# Mutating a helical minibinder against a Bipolaris NACHT-NTPase N-terminal domain

The starting design was a 90-residue helical minibinder set against a NACHT-NTPase and P-loop NTPases N-terminal domain-containing protein from Bipolaris. Every structure here was computed, and every verdict on binding came from a prediction about the interface, with nothing measured.

Target sequence: MAEGLAAVGVVASIAQLVDFSAKVILRLKEFHSLVEELPISLRHVSSELPVLSTTLESICQNLKVNPADSKLEAALLLVVSKCHEQIAQLDAIIVKTLPTADDKWLAKSKKAIGSLQREDKVENTTKILRNYIATLTFYHTVTLSAIQPLKG

Starting binder: NKIKKIEEVIETLVNIFQIFAFNPPEEAKKEYEERYGGVDPKIVIQALKIILKKLEKKYDEAADAGDDEKEERIKKMIKITKKILKFLSS

Predicted starting complex, target first:
Amino acid sequence: MAEGLAAVGVVASIAQLVDFSAKVILRLKEFHSLVEELPISLRHVSSELPVLSTTLESICQNLKVNPADSKLEAALLLVVSKCHEQIAQLDAIIVKTLPTADDKWLAKSKKAIGSLQREDKVENTTKILRNYIATLTFYHTVTLSAIQPLKG
Amino acid sequence: NKIKKIEEVIETLVNIFQIFAFNPPEEAKKEYEERYGGVDPKIVIQALKIILKKLEKKYDEAADAGDDEKEERIKKMIKITKKILKFLSS
Repeated sequence: MAEGLAAVGVVASIAQLVDFSAKVILRLKEFHSLVEELPISLRHVSSELPVLSTTLESICQNLKVNPADSKLEAALLLVVSKCHEQIAQLDAIIVKTLPTADDKWLAKSKKAIGSLQREDKVENTTKILRNYIATLTFYHTVTLSAIQPLKG
Repeated sequence: NKIKKIEEVIETLVNIFQIFAFNPPEEAKKEYEERYGGVDPKIVIQALKIILKKLEKKYDEAADAGDDEKEERIKKMIKITKKILKFLSS
């Protein structure tokens, strides 16, 4: 078993999620370039993943300077892990829907139409993902509000 | 010390936020009572009111900057925070 993947801390998990999110952002841009209009759920994801990446980078920098205790670190790791899981589920749907460079016109149209049939699954996964993103942003806001004044 | 107590407060607030973010209102109320029914709700209300003020300031800043994505994200956090406050104040 790959030791690096099995024994990650919260900082390593955040770095992995940032890298993966960048990959998914690129897939969404490619998908958008091949279809007339993104489904509304994917539009929300496309706008929120860059924000998630920025928030995660800020959290990571703060943890390097101000390490969290084990309880807070475990809670954060769980949220990051769940966020990663949801993004991976969305990426799998995008990959199945995305036309390839070799697809003919008809196959491209069928892949785009197929995304409409999976809209409920995308919508549900997106709602769960947005809740985890909101949770991470809430954590960051609370942490900055509570810890920074203590230094003064 | 103060940092450890603050981290415990942060963990608690994040857990409560998750309960209300991920569950329908009746399920959220039930899970909150199971986990935090023994905690004085005035303490949670006070902390959330402080956080709400900070979120509203960040919302105004995002609106002034024209950052629609940040604005919508903060609005969602405000909505969830207000939902918790409404429940605890009833």

Binder helices 1, 3 and 4 gathered around the target helix carrying R130 to V142. From helix 1, I10, L13, V14, F17 and F22 lay along a largely hydrophobic strip that included target Y132, F138 and Y139. Helix 3 met target F138, T141, V142 and S145, while helix 4 reached from A134 and T137 across to S47 and V51.

Each candidate was made from, and compared with, the incumbent, meaning the best design up to that point. All mutations were in the binder.

## Candidate 1: K58Q

K58, on helix 3, rested against target T141. With glutamine there, the candidate came out ahead in the prediction and became the incumbent.

Q58 hydrogen-bonded to T141, and binder L55 also came into contact with that threonine. A neutral amide probably suited this small, uncharged partner better than lysine did.

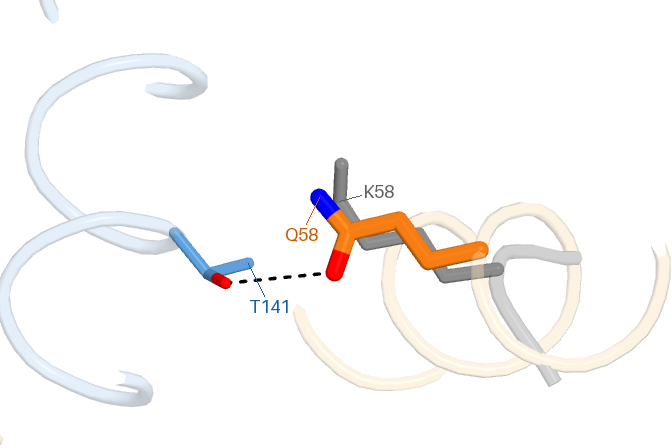
K58Q beside target T141, with the old side chain in gray, the new one in orange and target residues in blue. Only one of the repeated predictions is pictured each time, with dashes for its possible hydrogen bonds; only those that persist from model to model count as bonds in the text.

## Candidate 2: F17L

F17, on helix 1, lay across target A134, T135 and F138. The leucine version scored far below the incumbent and was dropped.

The complex could no longer be modelled with confidence, leaving no new contacts to interpret. Leucine is hydrophobic too, but presumably could not replace a broad ring spanning a turn of the target helix.

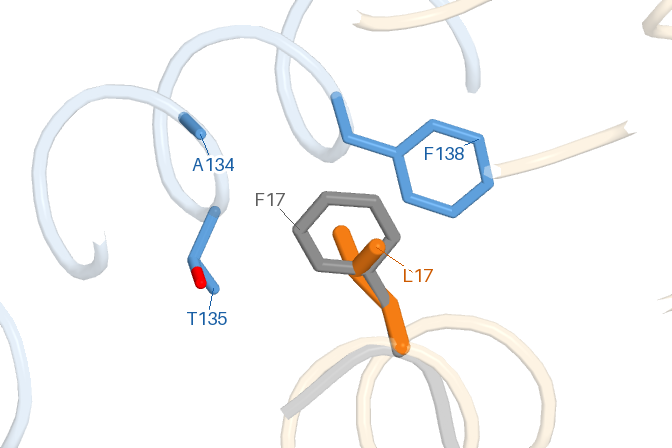
F17L with target A134, T135 and F138.

## Candidate 3: K76R

K76, on helix 4, donated a hydrogen bond to target N131. Arginine scored about level, so the lysine stayed.

R76 traded that bond for a salt bridge with target E48, but also pressed against the positively charged R130. The attraction and repulsion may have cancelled.

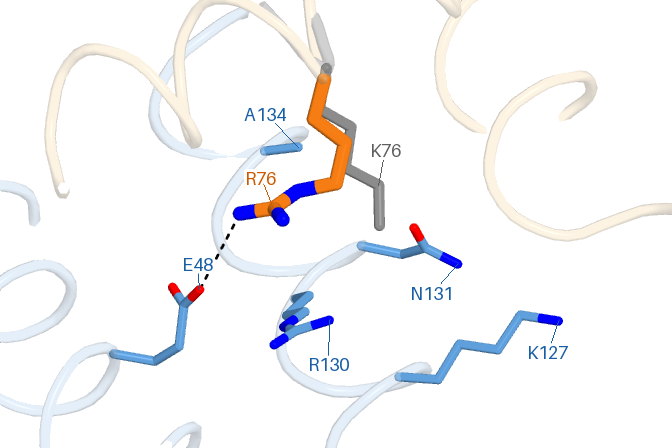
K76R among target E48, K127, R130, N131 and A134.

## Candidate 4: F17L and E72A

This candidate paired leucine in place of F17, the ring over target A134, T135 and F138, with alanine in place of E72, which formed a salt bridge with target R130. It came out far behind in the prediction and was discarded.

Again, no reliable binding arrangement emerged. F17L alone had been enough to cause that, so the result said little about E72.

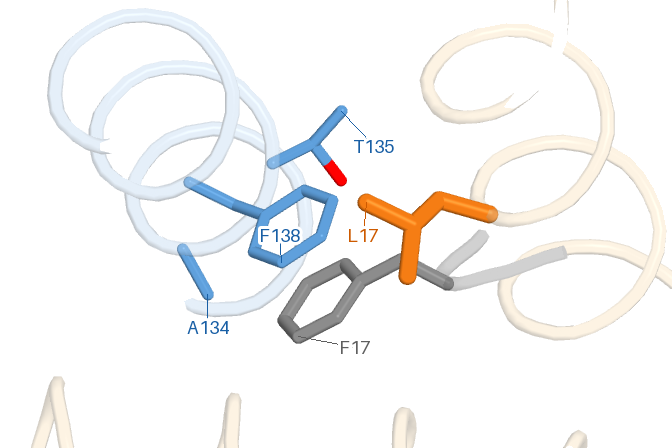
F17L, one of the paired mutations, with target A134, T135 and F138.

## Candidate 5: F22L

F22, on helix 1, leaned on target N131 and Y132. Swapping it for leucine put the candidate far below the incumbent, which was retained.

The binder's placement became too uncertain to read. A flat ring can cover both an amide and a tyrosine, and the smaller, branched leucine likely could not do the same.

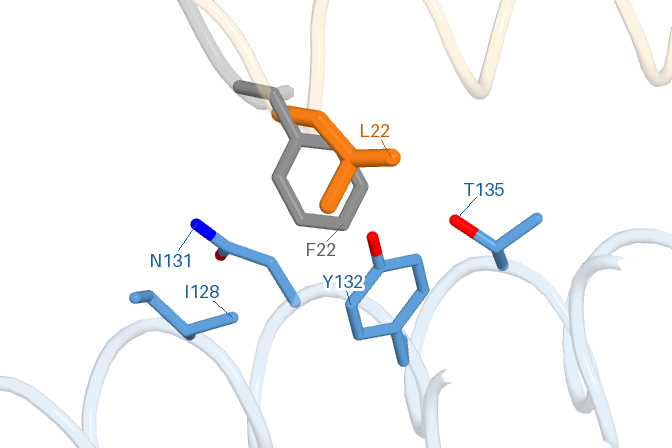
F22L near target I128, N131, Y132 and T135.

## Candidate 6: E7I

E7, on helix 1, touched target A68, D69 and L72. It sat close to the negative charge of D69, yet also hydrogen-bonded to that residue's backbone. Isoleucine came out behind in the prediction and was not kept.

I7 touched only D69, and binder E11 now lay near that aspartate. Removing the apparent charge conflict seems to have cost a hydrogen bond and some packing while merely moving the repulsion elsewhere.

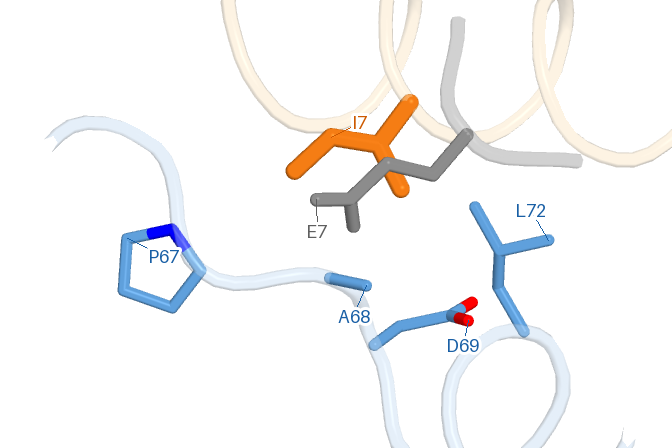
E7I beside target P67, A68, D69 and L72.

## Candidate 7: R73L

R73, on helix 4, lay against target V51 and T137. The leucine candidate scored far above the incumbent and replaced it.

L73 settled against target I133, A134 and T137, and binder E69 gained a hydrogen bond to target S47. The arginine had been lying on a mostly nonpolar patch without a salt bridge. Leucine could probably cover that surface without the cost of shielding a charge from water.

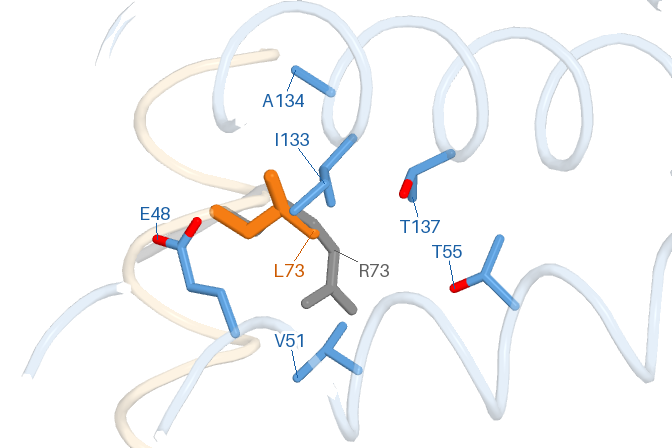
R73L among target E48, V51, T55, I133, A134 and T137.

## Candidate 8: A21Q

A21, on helix 1, made a backbone hydrogen bond to target N131. Glutamine came out far behind in the prediction, so alanine remained.

Q21 touched N131 and hydrogen-bonded to its backbone and to target T135, while the bond between binder E69 and target S47 disappeared. These contacts did not readily explain so large a drop. Perhaps the longer side chain crowded a close approach between the helices.

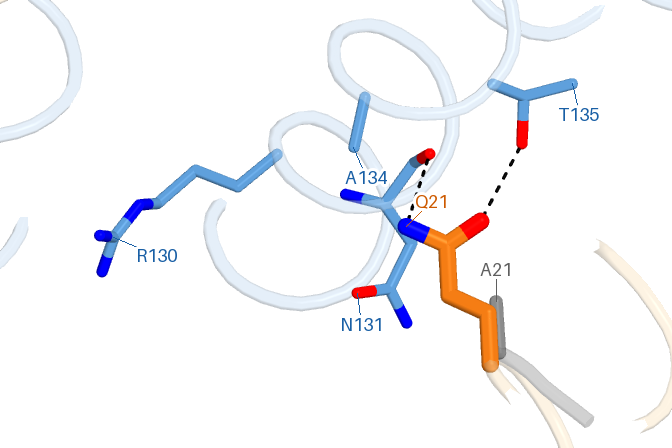
A21Q with target R130, N131, A134 and T135.

## Candidate 9: I51T and M77L

I51, on helix 3, contacted target F138 and V142, while M77, on helix 4, contacted A134, T137 and F138. With threonine and leucine in those places, the candidate scored above the incumbent, and both mutations were carried forward.

Each new residue kept its predecessor's partners. Elsewhere, binder L13 gained contact with target F138 and binder I50 with target I147, while L73 lost touch with target I133 and E69 lost its bond to target S47. The helices may have settled into a better fit, though this candidate alone could not show which mutation mattered.

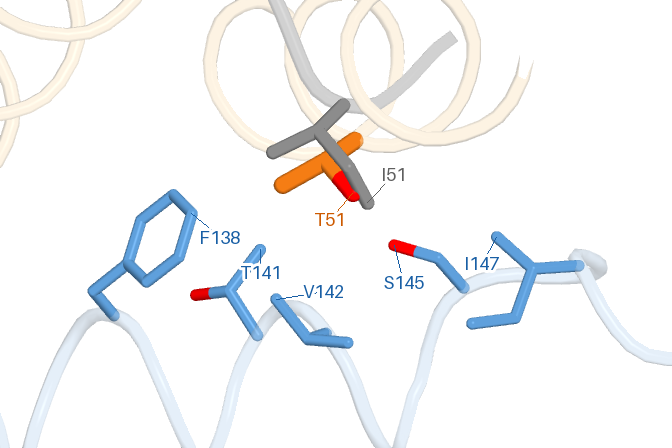
I51T near target F138, T141, V142, S145 and I147.

## Candidate 10: K2T

K2, in the binder's N-terminal loop, had no consistent partner on the target. Threonine left the prediction essentially unchanged and was not adopted.

T2 only grazed target L150, so the position was probably too peripheral to matter.

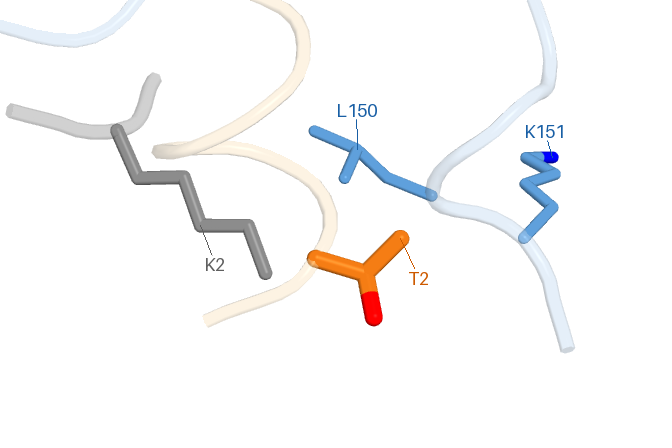
K2T near target L150 and K151, with the old binder laid onto the new pose.

## Candidate 11: L77M

This mutation restored methionine where L77 touched target A134, T137 and F138. The candidate scored on a par with the incumbent, which kept its leucine.

M77 contacted T137 and F138, and binder I43, L55 and L73 picked up target L150, F138 and I133, respectively. Since T51 was still present, the earlier gain probably came mainly from I51T, whose smaller side chain may have let helix 3 sit more snugly.

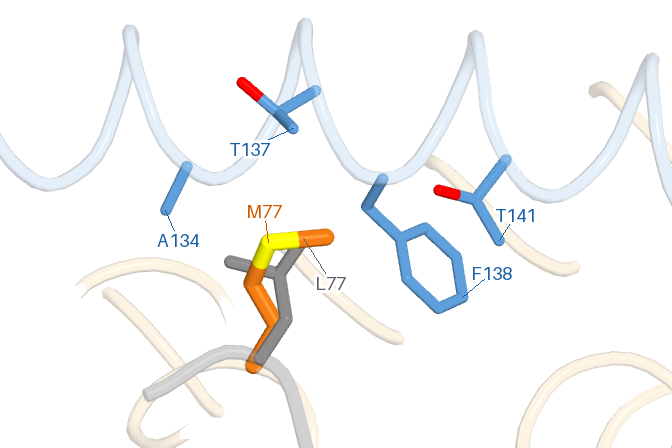
L77M with target A134, T137, F138 and T141.

## Candidate 12: L73I and I74S

On helix 4, L73 rested on target A134 and T137, and I74 just brushed T137. Changing them to isoleucine and serine made no clear difference to the prediction, and neither was kept.

I73 contacted target E48, V51 and T137, while S74 had no lasting partner. Binder I50 also reached target S145, and K76 reached target A134. Position 73 appeared to accept either aliphatic residue, although the mutations were not separated.

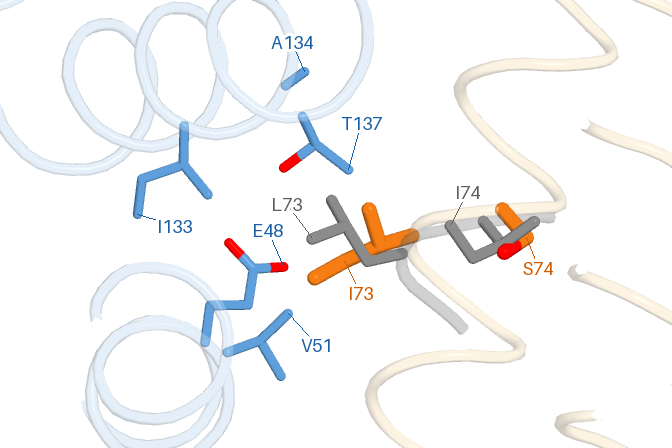
L73I and I74S near target E48, V51, I133, A134 and T137.

## Candidate 13: I6M

I6, early in helix 1, lay against target I147 and Q148. Methionine came out about even, leaving the incumbent in place.

M6 touched the same residues, suggesting that this loop accommodated either hydrophobic shape.

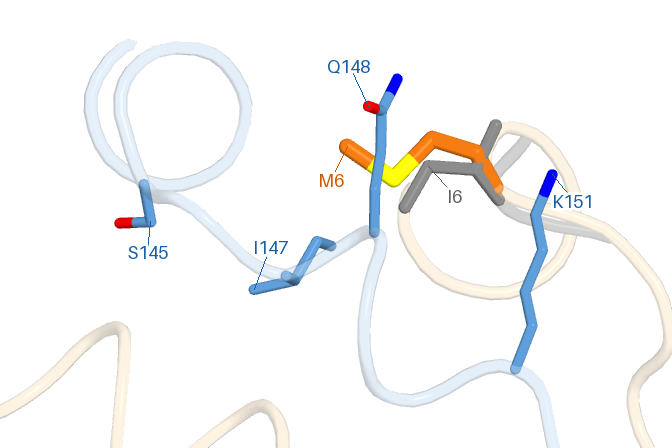
I6M beside target S145, I147, Q148 and K151.

## Candidate 14: I74V

I74 had only glancing contact with target T137. Valine scored neither clearly above nor below it and was passed over.

V74 made no persistent target contact, consistent with a position that contributed little to the interface.

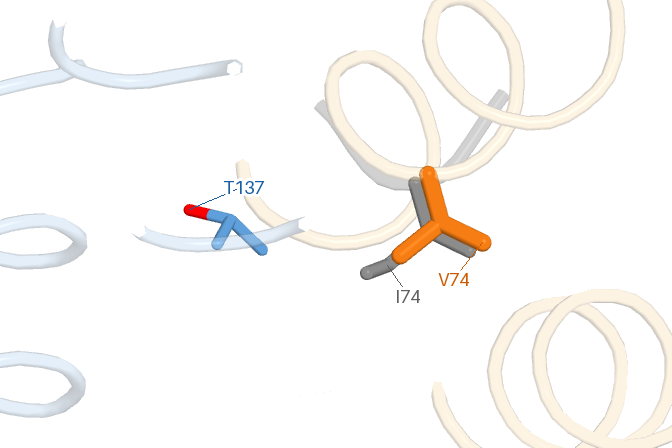
I74V near target T137.

## Candidate 15: E11F and Q58M

E11, on helix 1, touched target K71, and Q58 hydrogen-bonded to target T141. Phenylalanine and methionine together came out level with the incumbent and were not carried forward.

F11 spread over target K71, L72 and A75, while M58 stayed against T141 without the hydrogen bond. Added packing may have offset the lost bond, or both mutations may have been neutral.

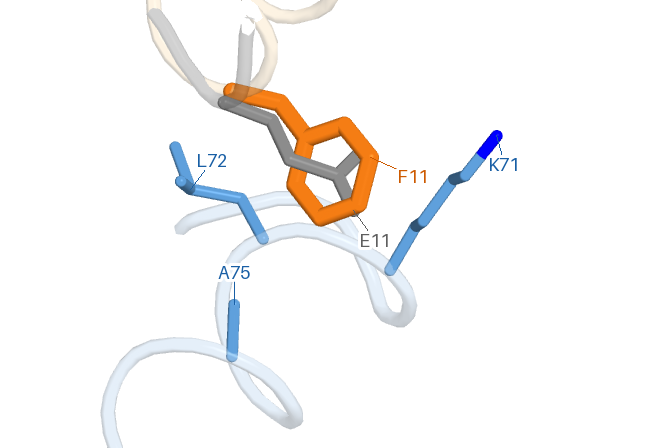
E11F with target K71, L72 and A75.

## The final design: I51T, K58Q, R73L and M77L

Candidate 9 was the best overall. It scored far above the starting design, and its interface was predicted with confidence.

Final binder: NKIKKIEEVIETLVNIFQIFAFNPPEEAKKEYEERYGGVDPKIVIQALKITLKKLEKQYDEAADAGDDEKEELIKKLIKITKKILKFLSS

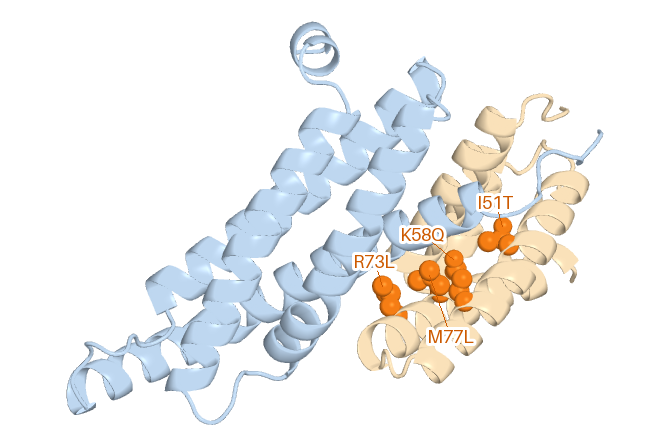
The final complex, with the target in pale blue, the binder in pale orange and the side chains that differ from the start as orange spheres.

## What this target wants from a binder

The predictions favored covering the target helix from N131 to V142 with well-fitted, mostly hydrophobic side chains. Binder F17 and F22 appeared to need their aromatic rings, and position 21 between them did best as a small alanine. I10, L13 and V14 completed that face, though they were never varied.

On helix 4, the predictions favored an aliphatic residue at 73, facing target T137, and accepted leucine or methionine at 77. On helix 3, they favored threonine at 51, against target F138 and V142, and neutral glutamine over lysine at 58, beside target T141. Positions 2, 6, 74 and 76 tolerated the substitutions tried.

The changes to avoid, by these predictions, were shrinking either phenylalanine to leucine, enlarging A21 to glutamine, leaving arginine at 73, and giving up E7's polar side chain for isoleucine just because it sat near target D69.